User: How does this antibody Fv sit on its target, a bacterial HicA family toxin from a type II toxin-antitoxin system?
Starting design: VH: QVQLQQSGPRLVRPSQTLSLTCAISGDSVSADYVSWSWIRQSPSRGLEWLGRTWYVFEWDNDYAVSVKSRITVNPDTSRNQFTLQLNSVTPEDTALYYCARELETPSEPDYYIDYWGQGTLVTVSS VL: QSALTQPASVSGSPGQSITISCTGTSSDVGELNYVSWYQQHPDKAPKVLLYEDSKRASGVSSRFSGSKSGNTASLTISGLQAEDQADYHCSSPGRSNVLVFGGGTKLTVL
Target: MRIRNLIAQLEDAGFVLVRTRGDHRIYEYRDATDHHLIAEVTIAGHDPDNAPPYLIREVRDAIEAAGGTWED

In silico complex, binder last:
């Protein structure tokens, strides 16, 4: 699975890129009403790179914490 | 206990495909938080990690840059094993080949090998 | 050329302590991550001693300890014994989810 596929899953779940620090991209999901932070995940690496197992699991956990559904 | 049993031919001619099999007992090839890898060892290069296969929602692979164009590591869930295929071999591919189980951690990239196969010496010669 | 640098050989006398270093030296490694250490006796497969820099694998003597400072990891063997004579390899994750090894260190017990 490529990093770009993980990012597509995050974006489909309503996560937004809020900061970039080097090759680290920080995605946040916030409450639609009061904008408090519900979930956050940092994506290390570049879009064509293969995602490591831990990051795939972190993205799934973040999507589930936001009330989303992980799509295979 | 996990055990890894290797099999495959020990002599391969140049330009052919090197194929090895690793049978797993005491674990599943699709187990969580593990990866299944091949490592080779030669006097000139020492230990050289070649690649792995792993399952998180789908099967995936990682390969060393030096062999990425020639290597395939495949799982076989029905036989609970995984294979190495290395295409277009030369005498420089002569080595002692190991299969291995790798463990990963949930929060950091940490890969270490907790079980090794017995090793298979493969000679690439005319 | 190995992505991690180890001394080619070290030696020590029974009862003494020795230390083997492992330093990140390749752009393929980047910043040195968690290091694991393997012991390999002649004609045998390697066996894990330490993982996550300093954690001992099951059944490994407390004479084996590990540390990391900056870009250098160290394996220390205290109370050196004849059966500690072996090759020792360090390993760490590299870039793009690969695993890399050091060149290996031959320990001689004199």
């Amino acid at each position: 699975m490529r990093i770009r596929n993980l990012i597509a899953q995050l974006e489909d779940a309503g996560f937004v890129l809020v900061r970039t620090r080097g090759d680290h991209r920080i995605y946040e999901y916030r409450d639609a009403t009061d904008h408090h932070l519900i979930a956050e995940v940092t994506i290390a690496g570049h879009d064509p790179d293969n995602a490591p197992p831990y990051l795939i699991r972190e993205v799934r956990d973040a999507i589930e914490a936001a009330g989303g559904t992980w799509e295979d | 206990q996990v055990q890894l049993q290797q099999s495959g031919p020990r002599l391969v001619r140049p330009s052919q495909t090197l194929s090895l099999t690793c049978a797993i007992s005491g674990d599943s090839v699709s187990a969580d938080y593990v990866s299944w890898s091949w490592i080779r060892q030669s006097p000139s290069r020492g230990l050289e990690w070649l690649g792995r296969t792993w399952y998180v929602f789908e099967w995936d692979n990682d390969y060393a840059v030096s062999v990425k164009s020639r290597i395939t590591v495949n799982p076989d869930t029905s036989r609970n094993q995984f294979t190495l295929q290395l295409n277009s071999v030369t005498p420089e591919d002569t080595a002692l080949y190991y299969c291995a189980r790798e463990l990963e951690t949930p929060s950091e990239p940490d890969y270490y090998i907790d079980y090794w196969g017995q090793g298979t010496l493969v000679t690439v010669s005319s | 050329q190995s992505a991690l640098t180890q001394p080619a050989s070290v030696s020590g006398s029974p009862g003494q302590s020795i230390t083997i270093s492992c330093t990140g030296t390749s752009s393929d490694v980047g910043e040195l991550n968690y290091v694991s250490w393997y012991q390999q006796h002649p004609d045998k497969a390697p066996k894990v001693l330490l993982y996550e820099d300093s954690k001992r694998a099951s059944g490994v003597s407390s004479r084996f300890s590990g540390s990391k400072s900056g870009n250098t990891a160290s394996l220390t063997i205290s109370g050196l014994q004849a059966e500690d004579q072996a090759d020792y390899h360090c390993s760490s994750p590299g870039r793009s989810n690969v695993l890399v090894f050091g060149g290996g260190t031959k320990l001689t017990v004199l």

Expert: All structures and binding effects here come from computation, not measurement. H: and L: mark the binder's heavy and light chains, each numbered sequentially, and unprefixed residues are the target's.

CDR-H2 lies against a target helix, with H:Trp54 and H:Val56 on Pro53 and Ile56, and H:Phe57 on Ile56, Arg60 and nearby Trp70. Arg57 meets H:Tyr33 and forms a salt bridge with H:Glu104. Both chains hydrogen-bond to Asn50 in the preceding loop.

User: Does H:T105S weaken the interaction?

Expert: No, the predicted interaction is essentially unaffected. Neither threonine nor serine makes lasting target contact from this CDR-H3 position. The starting sequence remains the working design.

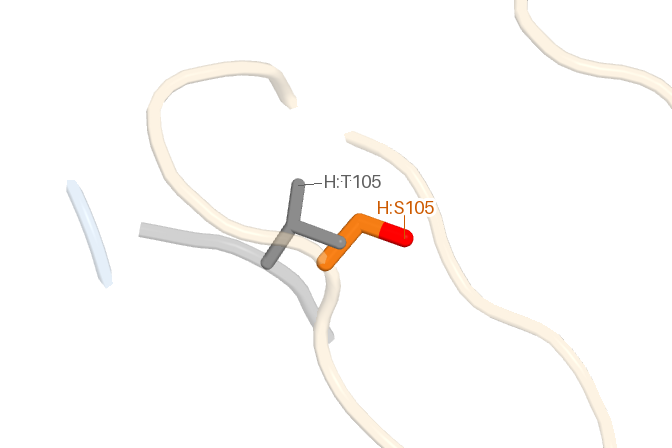
H:T105S with the old binder overlaid on the new pose, old side chain gray and new orange; target residues, blue in close-ups, are too distant to appear. Each close-up shows one of several predicted models, with close polar atoms joined by dashes; the discussion ignores those that don't recur across predictions.

User: Can the H:E108K variant out-bind the working design?

Expert: Yes, it is predicted to. The CDR-H3 glutamate has no stable partner, whereas lysine lies against Tyr54 and forms a salt bridge with Glu58, although L:Asn97 loses its hydrogen bond to Asn50. Removing a negative charge near Glu58 plausibly helps. The substitution is kept.

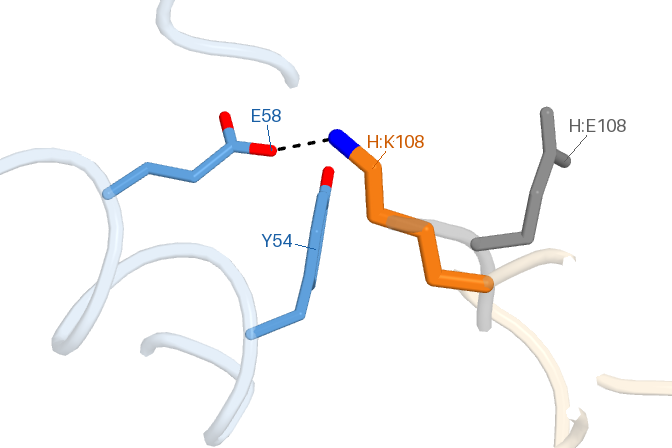
H:E108K with target Tyr54 and Glu58.

User: Does H:F57Y improve recognition of the target?

Expert: No, modelled recognition is unaffected. Tyrosine keeps the contacts with Ile56 and Arg60 but loses Trp70, and its hydroxyl brings no evident benefit. Phenylalanine stays.

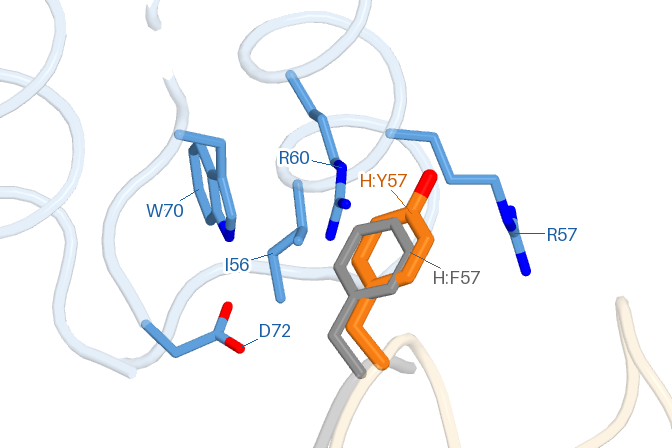
H:F57Y with target Ile56, Arg60 and Trp70.

User: Does the H:F57V variant bind more tightly or more loosely than the working design?

Expert: More tightly, by prediction. Valine reaches Ile56, Arg60 and Trp70 just as phenylalanine does. H:Glu58 gains contact with Met1, while H:Asp60 and H:Asn61 lose hydrogen bonds to Asn50. A compact hydrophobic group may fit more easily, though the contacts do not settle why. Valine carries forward.

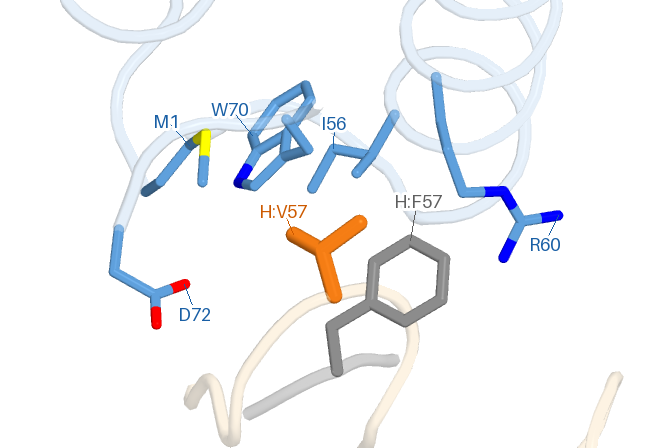
H:F57V with target Met1, Ile56, Arg60 and Trp70.

User: Do H:Y33F and L:P93V together improve affinity?

Expert: Yes, predicted affinity improves. In CDR-H1, the ring still rests against Arg57 without its hydroxyl. In CDR-L3, neither proline nor valine steadily touches the target. These contacts do not explain the gain, and neither substitution can be credited alone. Both are kept.

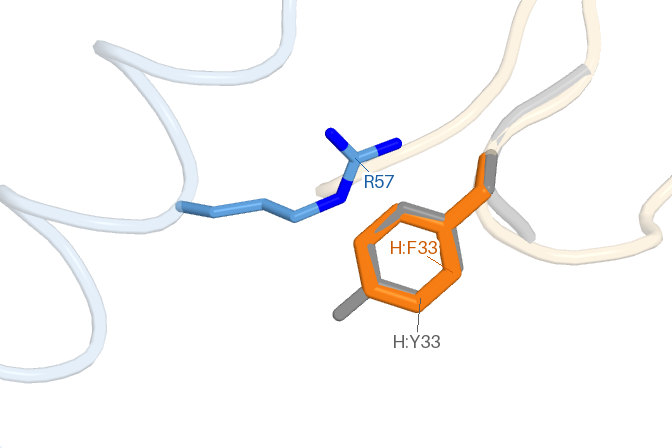
H:Y33F with target Arg57.

User: Does H:V56Y weaken the interaction?

Expert: Yes, it greatly weakens the computed interaction. Valine nestles against Pro53, Ile56 and Arg57, while the tyrosine variant cannot be placed reliably on the target. The ring is probably too large for a site so close to the helix. Valine stays.

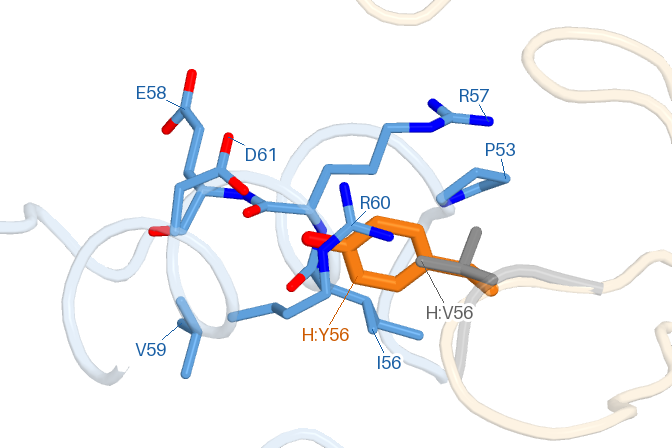
H:V56Y laid onto the earlier design's pose, with target Pro53, Ile56, Arg57 and Arg60.

User: Can the H:S35L variant out-bind the working design?

Expert: Yes, in the prediction it can. Serine at this CDR-H1 position makes no steady contact, while leucine just grazes Pro53. H:Asp62 also loses its hydrogen bond to Asn50. Leucine may fill space beside the interface or support neighboring loops, but so light a touch is thin evidence. It joins the working design.

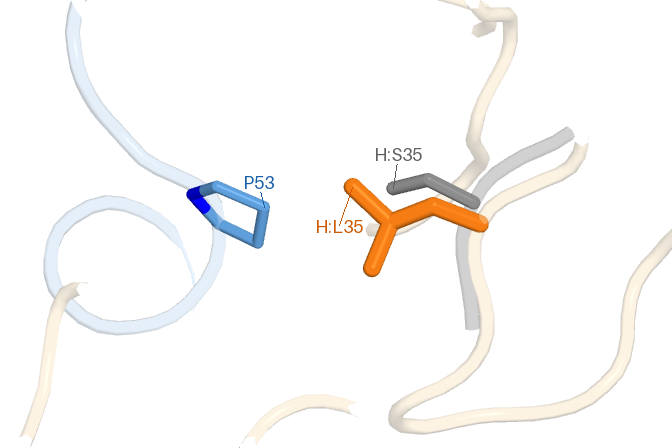
H:S35L with target Pro53.

User: Does H:W54L improve recognition?

Expert: No, predicted recognition worsens sharply. Tryptophan covers Pro53 and Ile56, and with leucine no dependable binding arrangement emerges. A smaller aliphatic group apparently cannot replace the broad indole surface, so tryptophan stays.

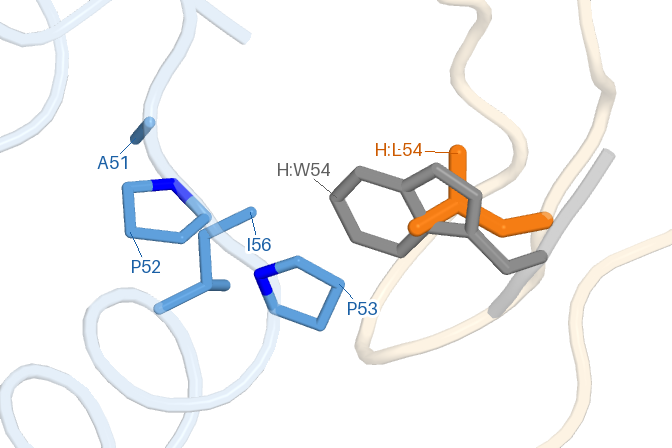
H:W54L with target Ala51, Pro52, Pro53 and Ile56.

User: With H:E58R and H:D60T, is binding tighter or looser?

Expert: Looser, as modelled. In CDR-H2, arginine touches Met1 as glutamate does, but threonine only brushes it, giving up aspartate's hydrogen bond to its backbone. H:Val57 also loses Ile56, while H:Pro109 gains Pro52 and L:Ser96 bonds to Asn50. The lost bond or a positive charge near the target's amino terminus could be responsible. Neither substitution is kept.

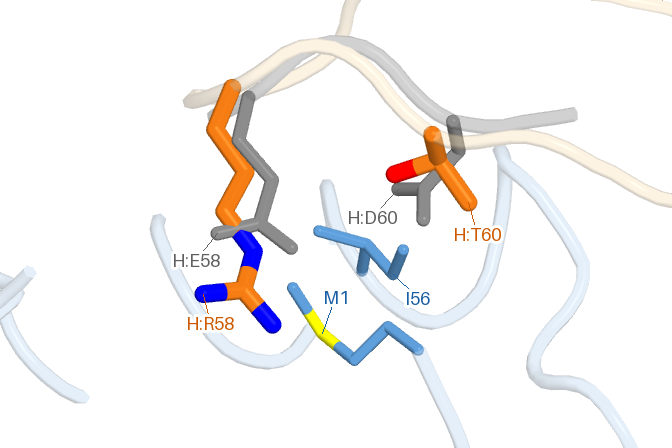
H:E58R and H:D60T with target Met1 and Ile56.

User: Do H:E104Y and H:K108E improve affinity?

Expert: No, computed affinity drops steeply. Both CDR-H3 salt bridges, to Arg57 and Glu58, disappear. Tyrosine keeps Pro53 and adds Tyr54, and H:Leu35 settles against Pro53, but H:Glu108 finds no partner. The added packing seems unable to offset the poorer charge match, though the two effects are not separated. The working design is unchanged.

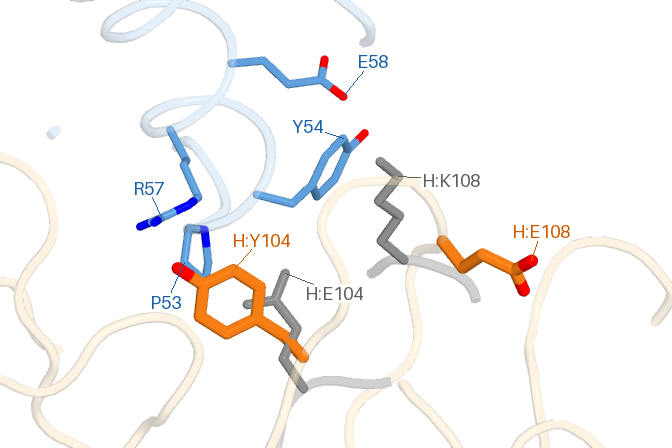
H:E104Y and H:K108E with target Pro53, Tyr54, Arg57 and Glu58.

User: Do H:V57E and H:K108P weaken the interaction?

Expert: Yes, the predicted interaction is far weaker. Glutamate gains a salt bridge with Arg60 and keeps Trp70 but loses Ile56. Proline gives up lysine's contacts with Tyr54 and Glu58. A charge in a largely hydrophobic patch may be costly, or proline may distort CDR-H3. Both are dropped.

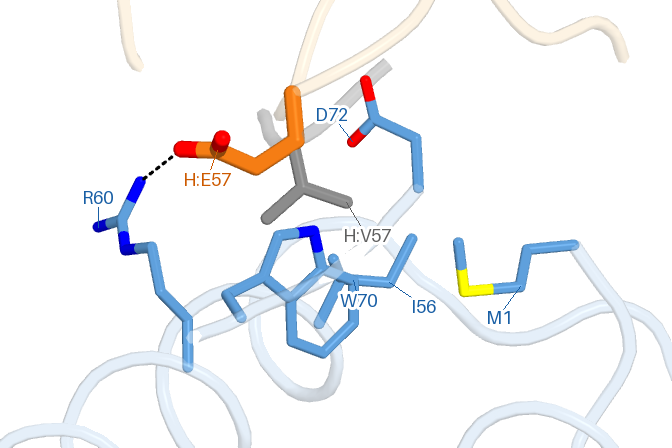
H:V57E with target Ile56, Arg60 and Trp70.

User: Can the H:K108R variant out-bind the working design?

Expert: No, the prediction is a tie. Arginine, also long and positive, reproduces the contact with Tyr54 and the salt bridge with Glu58. Lysine stays.

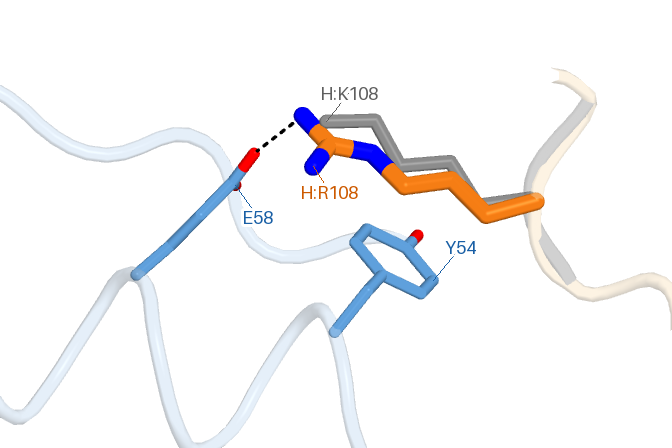
H:K108R with target Tyr54 and Glu58.

User: Does H:L35P improve recognition?

Expert: No, modelled recognition is much worse. Leucine only skims Pro53, yet the proline variant yields no trustworthy complex. Proline restricts the backbone and lacks an amide hydrogen, so it may disturb the structure supporting the binding loops. Leucine stays.

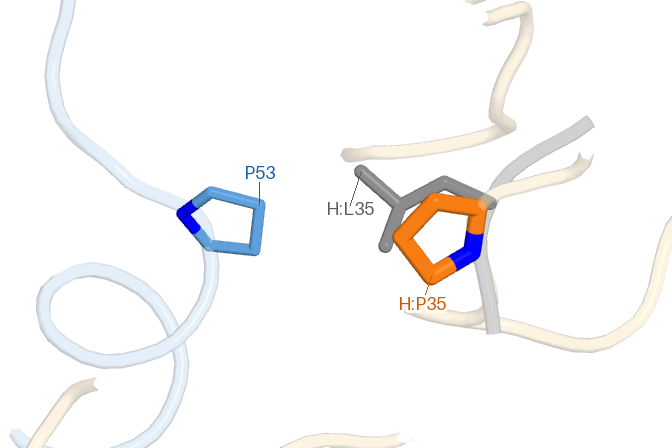
H:L35P with target Pro53.

User: Does the H:Y111H variant bind more tightly or more loosely?

Expert: Far more loosely, by prediction. This CDR-H3 tyrosine lightly touches Pro52 and Pro53, while histidine holds neither. H:Lys108 also loses Tyr54 and Glu58, and H:Glu104 picks up Tyr54. That suggests the larger ring helps position the whole loop. Tyrosine is retained.

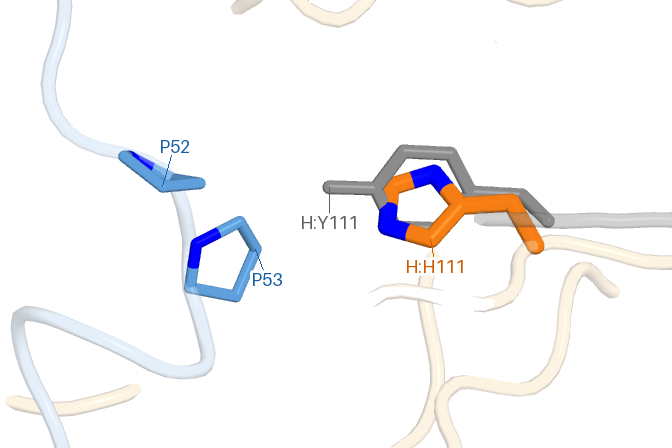
H:Y111H with target Pro52 and Pro53.

User: Do H:E58F and L:V98T improve affinity?

Expert: Yes, expected affinity rises. Glutamate touches only Met1, whereas phenylalanine reaches Met1, Ile56 and Trp70, a hydrophobic cluster suited to an aromatic ring. H:Val57 loses Ile56, but H:Asn61 and H:Asp62 regain hydrogen bonds to Asn50, and H:Pro109 meets Pro52. The CDR-L3 position has no steady contact before or after. Phenylalanine offers a plausible explanation, but no variant isolates it. Both carry forward.

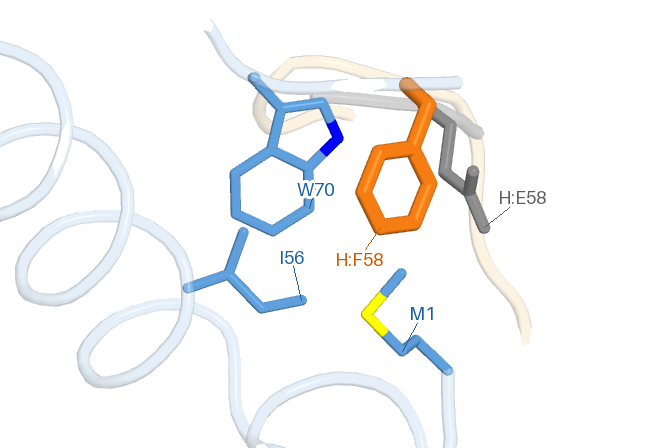
H:E58F with target Met1, Ile56 and Trp70.

User: Does H:W54M weaken the interaction?

Expert: Yes, it weakens the modelled interaction. Tryptophan's packing against Pro53 and Ile56 shrinks to a glancing touch on Pro53. Nearby residues gain some contacts, but a salt bridge from H:Asp32 to Arg57 and the bond from H:Asn61 to Asn50 are lost. As with leucine, hydrophobicity alone seems insufficient. Tryptophan stays.

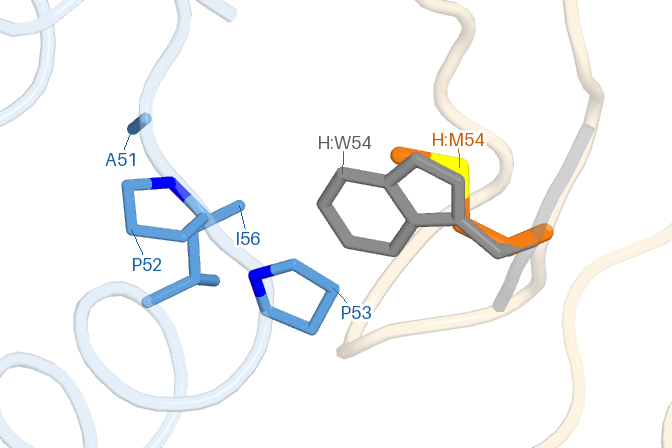
H:W54M with target Ala51, Pro52, Pro53 and Ile56.

User: Can the H:K108A variant out-bind the working design?

Expert: No, it is predicted to tie. Alanine keeps Tyr54 but loses the salt bridge with Glu58, while H:Glu104 trades its Pro53 contact for a hydrogen bond to the Tyr54 backbone. The bridge thus looks dispensable, and the earlier gain may come from removing glutamate and touching Tyr54. Lysine stays.

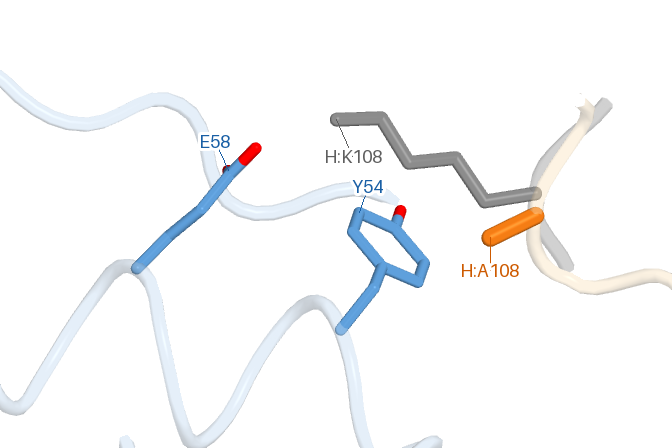
H:K108A with target Tyr54 and Glu58.

User: Does H:V56Y improve recognition in the current working design?

Expert: No, predicted recognition again worsens greatly. Valine's fit against Pro53, Ile56 and Arg57 gives way to a complex too uncertain to interpret. The intervening substitutions apparently make no room for the ring, and valine stays.

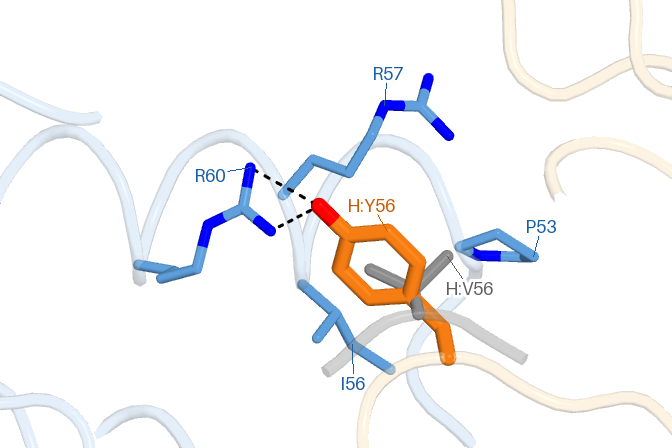
H:V56Y with target Pro53, Ile56, Arg57 and Arg60.

User: Which design is best overall?

Expert: The one carrying H:Y33F, H:S35L, H:F57V, H:E58F, H:E108K, L:P93V and L:V98T. It is predicted to bind far better than the starting design, and its interface is modelled with confidence.
Its sequence: VH: QVQLQQSGPRLVRPSQTLSLTCAISGDSVSADFVLWSWIRQSPSRGLEWLGRTWYVVFWDNDYAVSVKSRITVNPDTSRNQFTLQLNSVTPEDTALYYCARELETPSKPDYYIDYWGQGTLVTVSS VL: QSALTQPASVSGSPGQSITISCTGTSSDVGELNYVSWYQQHPDKAPKVLLYEDSKRASGVSSRFSGSKSGNTASLTISGLQAEDQADYHCSSVGRSNTLVFGGGTKLTVL

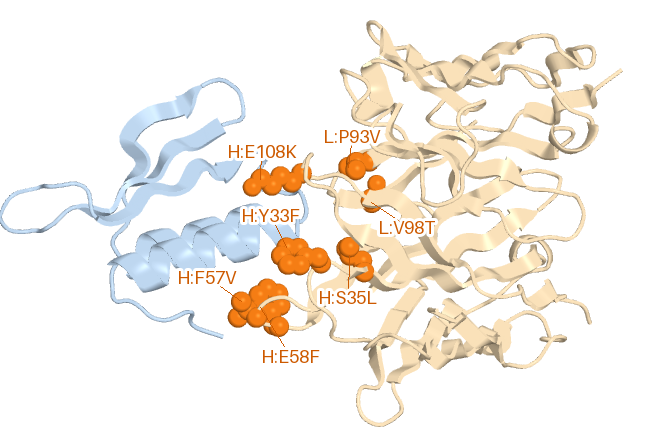
The whole final complex, with the target pale blue, the binder pale orange and side chains that differ from the start as orange spheres.

User: What does this target want from a binder?

Expert: The predictions favor a closely fitted hydrophobic CDR-H2, with broad H:Trp54 and small H:Val56 over Pro53 and Ile56, and compact H:Val57 by Arg60 and Trp70. Aromatic H:Phe58 suits Met1, Ile56 and Trp70, though its evidence comes from a paired change. H:Leu35 and H:Tyr111 matter despite modest contact.

Around that core, the favored design meets Arg57 with acidic H:Asp32 and H:Glu104 and the ring of H:Phe33. H:Asp60 hydrogen-bonds to Met1, and H:Asn61, H:Asp62 and L:Ser96 to Asn50. Beside Tyr54, arginine or alanine serves about as well as H:Lys108.

The predictions disfavor glutamate at H:108, a bulky ring at H:56, smaller replacements for H:Trp54, proline at H:35 and histidine at H:111.